# Minibinder variants against a Bacillales 4'-phosphopantetheinyl transferase

The target was a 4'-phosphopantetheinyl transferase family protein from Bacillales. The site spanned helices and loops, mixing aromatic and aliphatic side chains with charged ones.

Target sequence: MLETYILTIDRDLYEDEYNYLQGHIPIRALERIKKFHYRVDAQRTLLGNILMRYVLYKRNLKHNKELIFSNNQYGKPHLVNLPNVHFNISHSGQYVVCSVDSMPIGVDVEIIKPIDLTIAYNFFSKIEKEYILNSDPGESLAKFYRIWTMKEGYIKREGKGLSIPLESFCIFSLENDNNTVFYEVFQNEKAVCNICASQHTEPRNIYLNLDVLINNYIKILTEYRVP

Starting minibinder, 91 residues: MDPEDKALLDEVKALAAELVQKRTGDPDATWEALIEDDGDEDGLSPEDAFKVRTVRILLKEFTRSERHPNYDTEVFREGARVAIELLKELL

A model of the two together, with the target as the first chain:
């Protein structure tokens, strides 16, 4: 079952929350968070790790308290002790997103902000560029981010990092493939979020704010009887 | 990657690192911070934020081109020259 958890960061973490949550991530992740110059970036990265752990614990409550991670040769994290649980995370602005499925999955979220479209779309396939260029005035930017998030989702599902050129594939051609399906999580005036799954399914979207995430995370830790 | 294209990419990376170092005050910061930090636009004018977002996307694509032997050299070179121009305007 494909589930996508969408956290909207609707406030800053209180200092005691920030400190508490830091105690629940690996030392390497903590070291990375401490290197951020701005608290907003550190907080978003922390919450990405916490959301990921909450989602994975919730999906697998009957197992032990420990999630064992490794990276593939391209740096994509996976679970060693739960190889049939696939996940991916993304964040942009106030959004932190985690998708989980029984097959490989990629997710991407982007805040819709002005960009030089005449330069940015040059790395898309011809059909994708035409899709954006044939837009009514005012729609091109949103269509660019729709294509961008779908392509990033595909690349993340493949797990080969930055080794797949965006012009080497077309998302419209991939939608005809039985092994590739795209689902829109949301698209509104502020942001676009898309997922690339490996099979047709009924996706479920779960929306959270900070209070709900923190309370649910604490409840999950209690149910696992974490020492 | 073509040696001429590698030289262009190295110039883009060097300018990007300089921008990140200037904005954060961290002399050890690398160009990779520009790709990873969605909030790197804080305190920028709308015009400068527009340039930073464009450079971020271009830099992601250049890294993909570097790792893939069949990249489009004309698209890469045009993008790299634009990235260099934008980065110089930001510095």
């Amino acid at each position: 079952m494909l589930e996508t958890y969408i956290l909207t960061i609707d406030r800053d973490l209180y200092e005691d929350e920030y400190n508490y949550l830091q105690g629940h991530i690996p030392i390497r992740a903590l070291e990375r968070i401490k290197k951020f110059h701005y608290r907003v970036d550190a907080q978003r990265t922390l919450l990405g790790n916490i959301l990921m752990r909450y989602v994975l614990y919730k999906r697998n409550l009957k197992h032990n308290k420990e999630l064992i991670f490794s990276n593939n040769q391209y740096g994509k994290p996976h679970l060693v002790n739960l190889p049939n649980v696939h996940f991916n995370i993304s964040h942009s602005g106030q959004y932190v997103v985690c998708s989980v499925d029984s097959m490989p999955i990629g997710v991407d979220v982007e805040i819709i902000k002005p960009i030089d479209l005449t330069i940015a779309y040059n790395f898309f396939s011809k059909i994708e560029k035409e899709y954006i260029l044939n837009s009514d005035p005012g729609e091109s930017l949103a269509k660019f981010y729709r294509i961008w998030t779908m392509k990033e989702g595909y690349i993340k599902r493949e797990g080969k990092g930055l080794s797949i050129p965006l012009e080497s594939f077309c998302i419209f051609s991939l939608e005809n493939d039985n092994n590739t399906v795209f689902y829109e999580v949301f698209q509104n005036e502020k942001a676009v979020c898309n997922i690339c799954a490996s099979q047709h399914t009924e996706p479920r979207n779960i929306y959270l704010n900070l209070d709900v995430l923190i309370n649910n995370y604490i409840k999950i830790l209690t149910e696992y009887r974490v020492p | 990657m073509d040696p001429e294209d590698k030289a262009l990419l190295d110039e883009v990376k060097a300018l990007a690192a300089e921008l990140v170092q200037k904005r954060t005050g961290d002399p050890d910061a690398t160009w990779e911070a520009l790709i990873e930090d969605d909030g790197d636009e804080d305190g920028l004018s709308p015009e400068d934020a527009f340039k930073v977002r464009t450079v971020r996307i271009l830099l992601k694509e250049f890294t993909r081109s570097e790792r893939h032997p069949n990249y489009d050299t004309e698209v890469f070179r045009e993008g790299a020259r634009v990235a260099i121009e934008l980065l110089k305007e930001l510095l």

All structures and binding effects here were computed, not measured.

## 1. Asparagine in place of Asp38

The binder's loop residue Asp38 grazed target Arg44 and His91. Once asparagine was substituted, the predicted interaction was essentially preserved. Asn38 only brushed target Phe36, Asp41 and Arg44, so the charge probably mattered little in this pose. The starting design stayed.

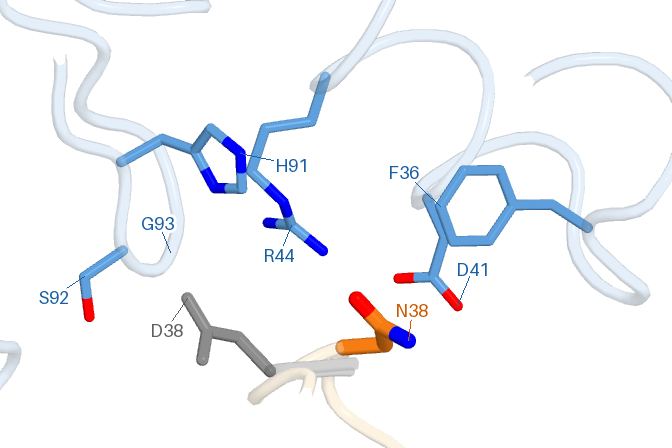
Asparagine (orange) in place of Asp38 (gray), with target residues including Phe36, Asp41, Arg44 and His91 in blue. Here and below, any dashes link polar atoms that lie close in one sampled model; only those that persist from model to model count as bonds in the text.

## 2. Lysine in place of Tyr71

Tyr71, in a binder loop, lightly touched target Glu167. Here's what lysine did to this binder: it lowered predicted affinity, and was dropped. No reliable pose emerged, and tyrosine's faint contact doesn't explain the loss.

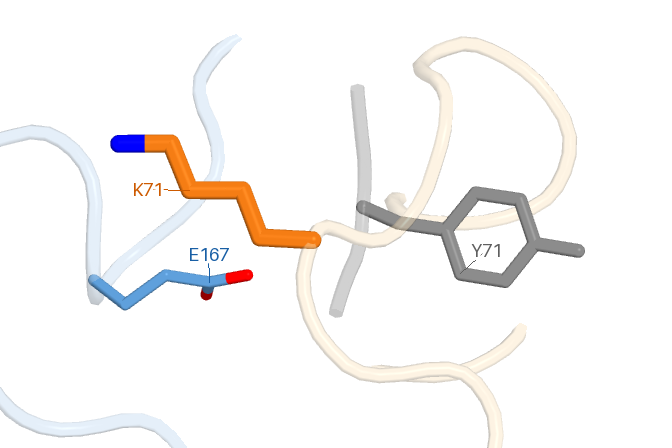
Lysine in place of Tyr71, with target Glu167.

## 3. Arginine in place of Glu78

Glu78, on binder helix 4, just reached target Asn122. When arginine was introduced, the modelled complex was about as tight, so glutamate stayed. Arg78 made the same marginal contact, suggesting little preference for either charge.

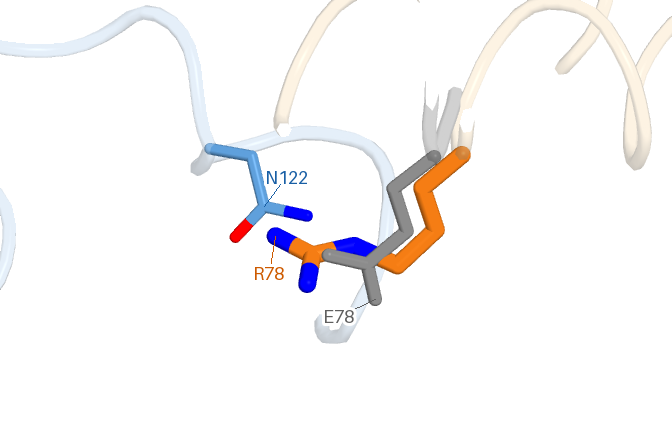
Arginine in place of Glu78, with target Asn122.

## 4. Threonine in place of Gly39

The binder's loop residue Gly39 skimmed target Asp41 and Arg44. Here threonine kept predicted binding steady and was not retained. Its contacts remained faint, and a new backbone hydrogen bond from binder Asp38 to target Arg44 apparently added little.

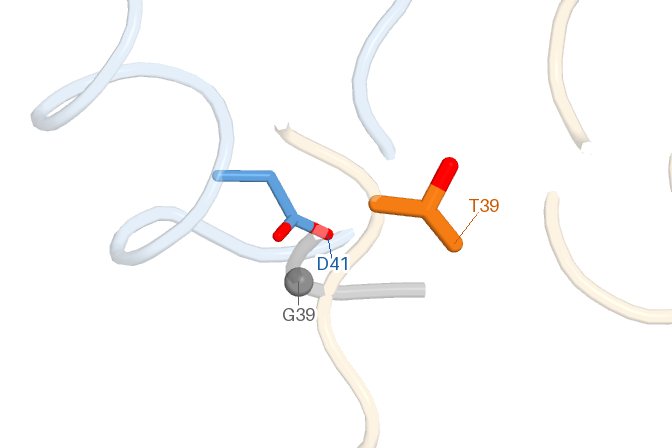
Threonine in place of Gly39, with target Asp41 and the old binder overlaid on the new pose.

## 5. Phenylalanine in place of Arg64

Arg64, on binder helix 3, formed a salt bridge with target Glu152 and lay against Leu162, Ile164 and Leu166. Once phenylalanine went in, the predicted interaction was severely undermined, so arginine stayed. The variant had no dependable pose. A ring offers nonpolar surface, but probably could not replace arginine's combination of flexible stem and charged tip.

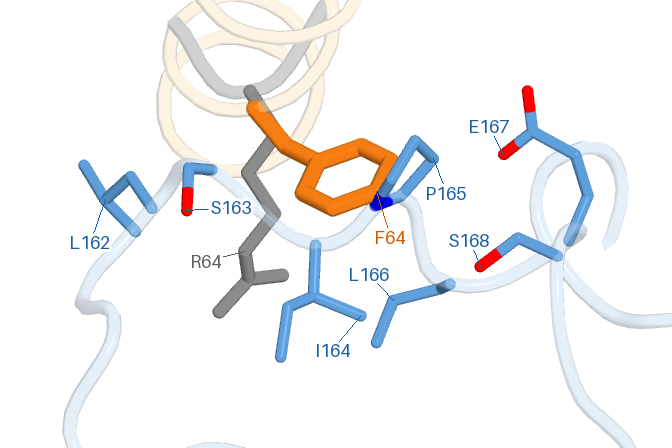
Phenylalanine in place of Arg64, overlaid on the earlier design's pose, with target Leu162 through Ser168.

## 6. Tyrosine in place of Val75

Val75, on binder helix 4, rested against target Asn122 and Phe123. Here's what tyrosine did: it reduced computed affinity, and was discarded. The binder could not be placed with confidence, so crowding by the larger ring is only a plausible explanation.

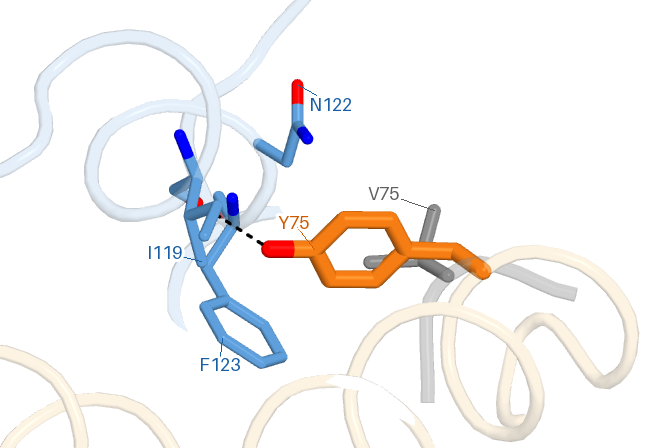
Tyrosine in place of Val75, with target Ile119, Asn122 and Phe123.

## 7. Valine in place of Phe50

Phe50, on binder helix 3, covered the target's loop residues Pro114, Ile115 and Asp116. When valine was introduced, the predicted complex was far tighter, making this the best design so far.

Val50 touched the same residues, but contacts changed elsewhere. Binder Asp26 and Asp37 gained hydrogen bonds to target His37, and binder Thr24 met target Tyr38, while binder Thr63, Arg64 and Val75 lost some packing. The smaller side chain may have let the binder settle more comfortably across the site.

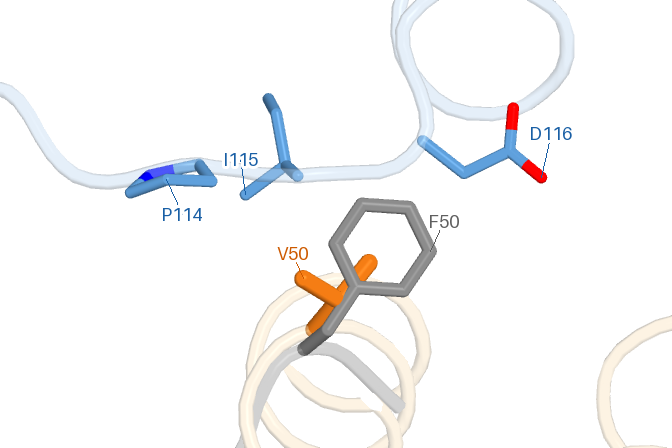
Valine in place of Phe50, with target Pro114, Ile115 and Asp116.

## 8. Leucine in place of Arg64

Binder Arg64 now lay against target Ile155, Leu162 and Pro165, still pairing with Glu152. Here leucine sharply lowered predicted binding and was rejected. Leu64 reached only target Leu162. Binder Asp37 also lost its hydrogen bond to target His37, although binder Glu36 gained a salt bridge to target Arg32. As with phenylalanine, hydrophobicity seemed a poor substitute for reach and positive charge.

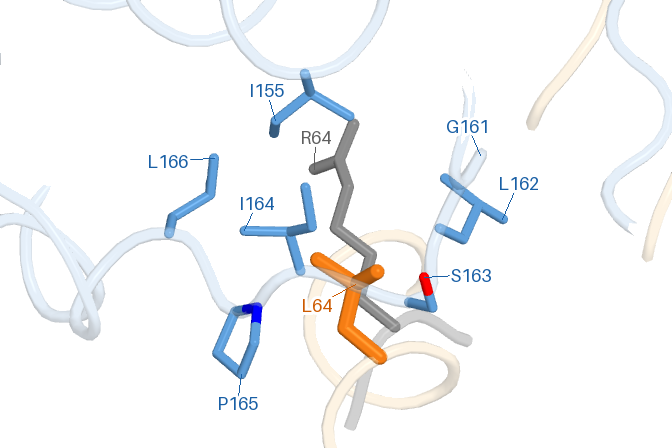
Leucine in place of Arg64, with target Ile155 and Gly161 through Leu166.

## 9. Serine in place of Thr24

Thr24, on binder helix 1, leaned on target His37 and Tyr38. Once serine was substituted, the modelled interaction was about as strong, and threonine stayed. Ser24 kept only the His37 contact, suggesting that threonine's methyl group was dispensable.

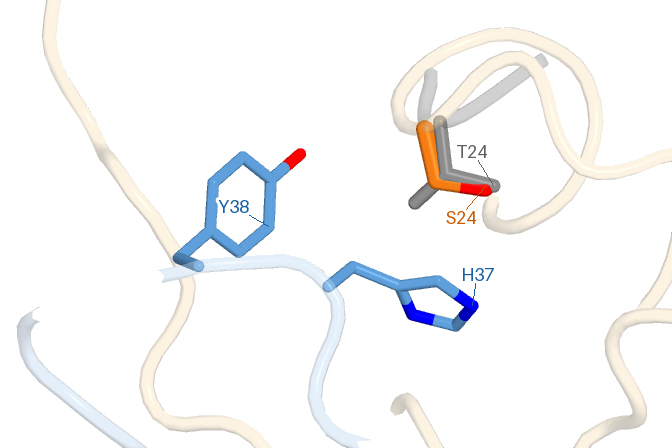
Serine in place of Thr24, with target His37 and Tyr38.

## 10. Phenylalanine in place of Arg23

Arg23, also on binder helix 1, grazed target Tyr38. Here's what phenylalanine did: it left expected affinity roughly unchanged, and was not kept. The ring likewise only brushed Tyr38, probably too peripheral to matter. Elsewhere, binder Arg64 gained contact with target Leu166, while binder Val50 lost target Asp116.

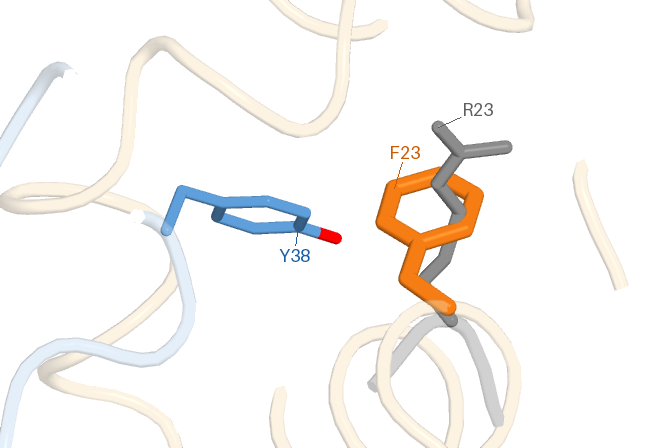
Phenylalanine in place of Arg23, with target Tyr38.

## 11. Methionine in place of Arg53

Arg53, on binder helix 3, ran along target Lys113, Pro114 and Ile115, hydrogen bonding to the Pro114 backbone while close to the lysine's like charge. When methionine was introduced, the predicted complex was far weaker, so arginine stayed.

Met53 still touched target Lys113 and Ile115 but could not donate that hydrogen bond. The pose shifted, losing contacts with target His37 and Tyr38 while gaining salt bridges to Lys156 and Arg32. Arginine's backbone bond probably helped position the binder, outweighing any repulsion.

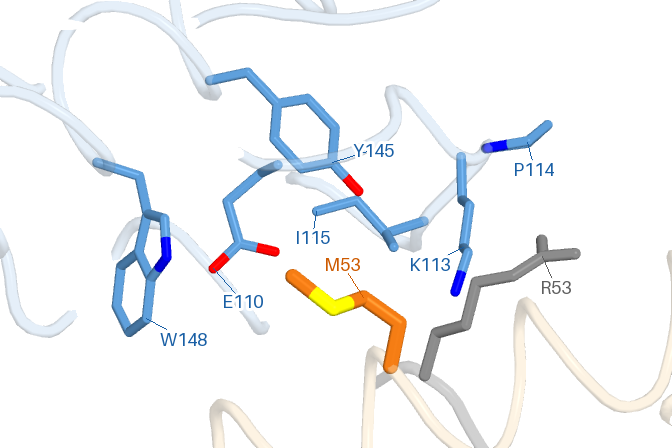
Methionine in place of Arg53, with target residues including Lys113, Pro114 and Ile115.

## 12. Glutamate in place of Asp37

The binder's loop residue Asp37 touched target Phe36 and hydrogen bonded to His37, near the like-charged Asp41. Here glutamate raised predicted binding and joined Val50 in the best design so far.

Glu37 kept those interactions and added packing against target His37 and Asp41, while binder Asp40 gained a hydrogen bond to target Tyr38. With charge unchanged, the extra methylene's reach was the likely benefit.

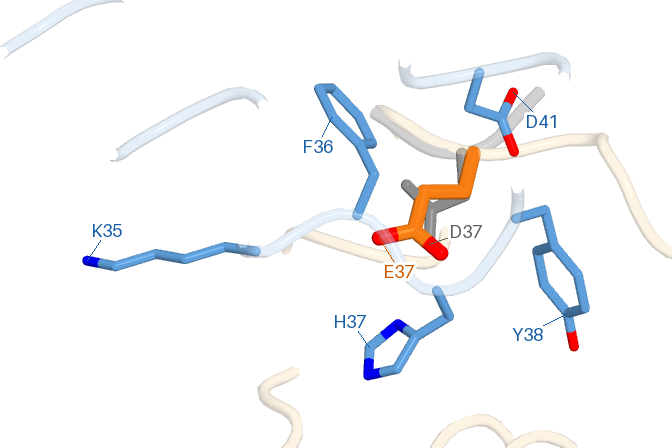
Glutamate in place of Asp37, with target Lys35 through Tyr38 and Asp41.

## 13. Tryptophan in place of Arg53

Binder Arg53 still lay along target Lys113 through Ile115, bonded to the Pro114 backbone. Once tryptophan went in, the computed interaction was undermined, and the mutation was dropped.

Trp53 hydrogen bonded to target Glu110 and reached Phe144, Tyr145 and Trp148, but let go of Pro114. As with methionine, the pose moved and contacts with target His37 and Tyr38 were lost. Richer local packing apparently could not make up for the displacement.

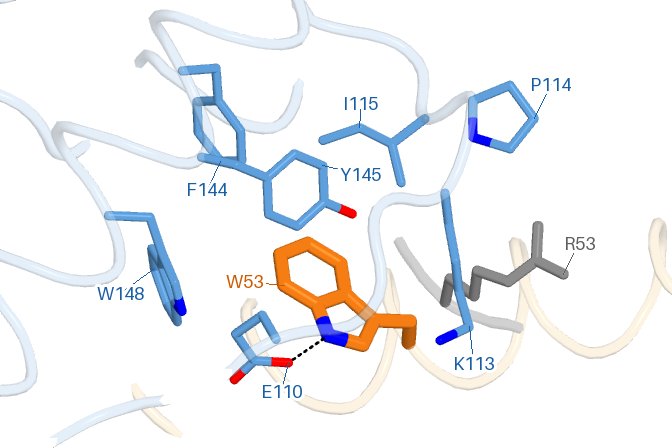
Tryptophan in place of Arg53, with target residues including Glu110, Pro114, Phe144, Tyr145 and Trp148.

## 14. Glutamate in place of Asp38

By now binder Asp38 made a salt bridge to target Arg44 and a backbone hydrogen bond to the like-charged Asp41. Here's what glutamate did: it left predicted affinity about level, so aspartate stayed. Glu38 preserved both bonds and added another to the target's Gly93 backbone. Either acid seemed long enough to reach the arginine.

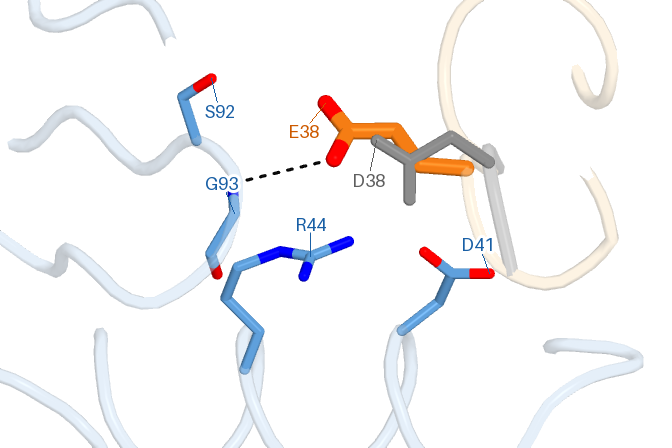
Glutamate in place of Asp38, with target Asp41, Arg44, Ser92 and Gly93.

## 15. Leucine in place of Asp40

The binder's loop residue Asp40 rested on target Tyr38 and hydrogen bonded to it. When leucine was introduced, the modelled complex was scarcely different in strength, and aspartate remained. Leu40 kept only the packing, so the bond was perhaps worth little, or nonpolar contact compensated.

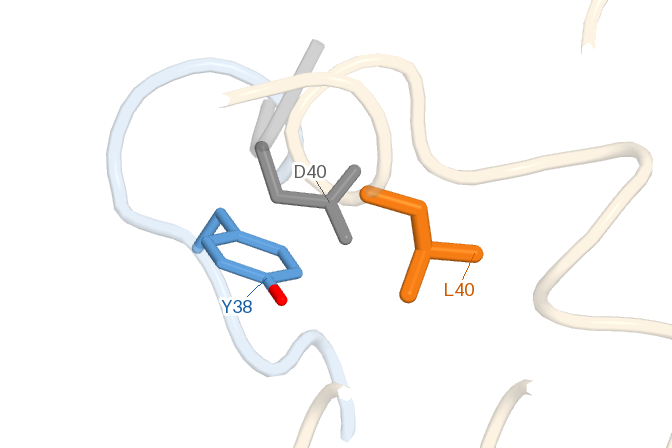
Leucine in place of Asp40, with target Tyr38.

## 16. Phenylalanine in place of Ile57

Ile57, on binder helix 3, sat among target Ile115, Ala120, Phe144 and Trp148. Here phenylalanine raised predicted binding and was carried forward with Val50 and Glu37.

Phe57 kept those partners and also reached target Phe123 and Leu166, though binder Val50, Arg53 and Thr54 each gave up some packing. The larger ring probably filled this aromatic-rich hydrophobic pocket more completely.

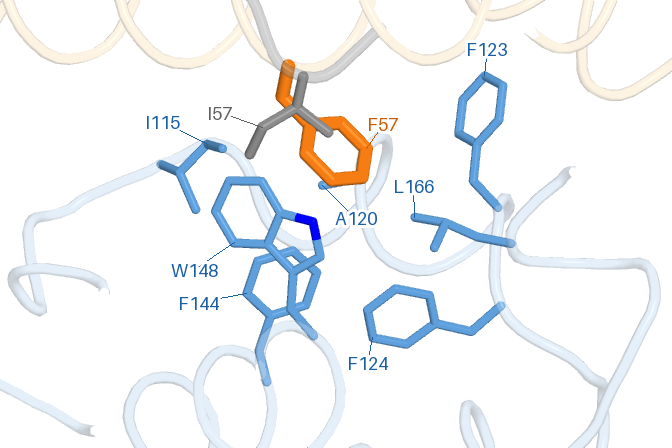
Phenylalanine in place of Ile57, with target residues including Ile115, Phe123, Phe144, Trp148 and Leu166.

## 17. Threonine in place of Val75

Binder Val75 again contacted target Asn122 and Phe123. Once threonine was substituted, the predicted interaction was preserved much as in the best design so far, which kept valine. Thr75 held both contacts. Alongside the earlier tyrosine result, this suggested that size mattered more here than polarity.

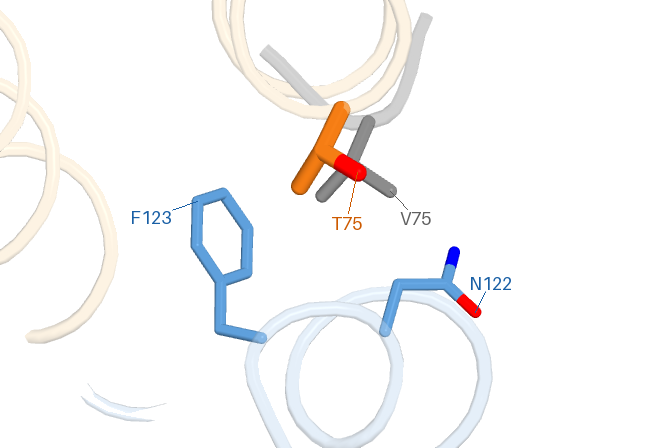
Threonine in place of Val75, with target Asn122 and Phe123.

## What this target wants from a binder

The best design overall had valine in place of Phe50, glutamate in place of Asp37 and phenylalanine in place of Ile57. Its interface was confidently modelled, and its predicted binding was far better than the starting design's.

Final sequence: MDPEDKALLDEVKALAAELVQKRTGDPDATWEALIEEDGDEDGLSPEDAVKVRTVRFLLKEFTRSERHPNYDTEVFREGARVAIELLKELL

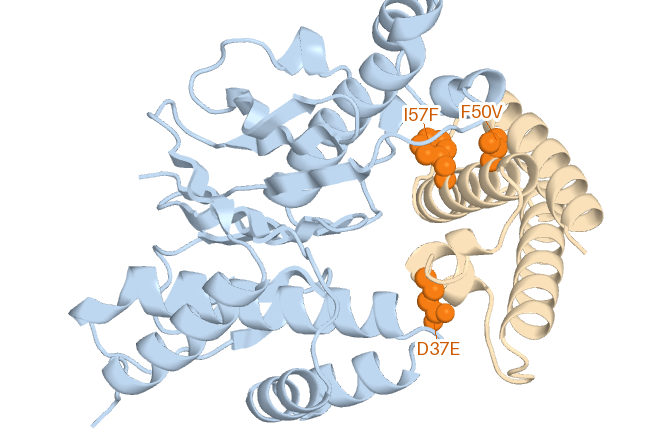
The final complex, with the target pale blue, the binder pale orange, and binder Glu37, Val50 and Phe57 side chains as orange spheres.

Binder helix 3 carried much of the interface. There, the predictions favored compact valine at position 50 against the target's Pro114 loop, and phenylalanine at 57 among target Phe123, Phe144 and Trp148. They also favored arginine at 53, bonding to the target's Pro114 backbone, and at 64, pairing with target Glu152. In the preceding binder loop, glutamate at 37 suited target Phe36 and His37 better than aspartate.

The predictions argued against hydrophobic replacements for either arginine, bulky rings at binder positions 50 or 75, and lysine in place of Tyr71. Binder positions 23, 24, 38, 39, 40 and 78 tolerated the mutations tried, but offered no predicted gain.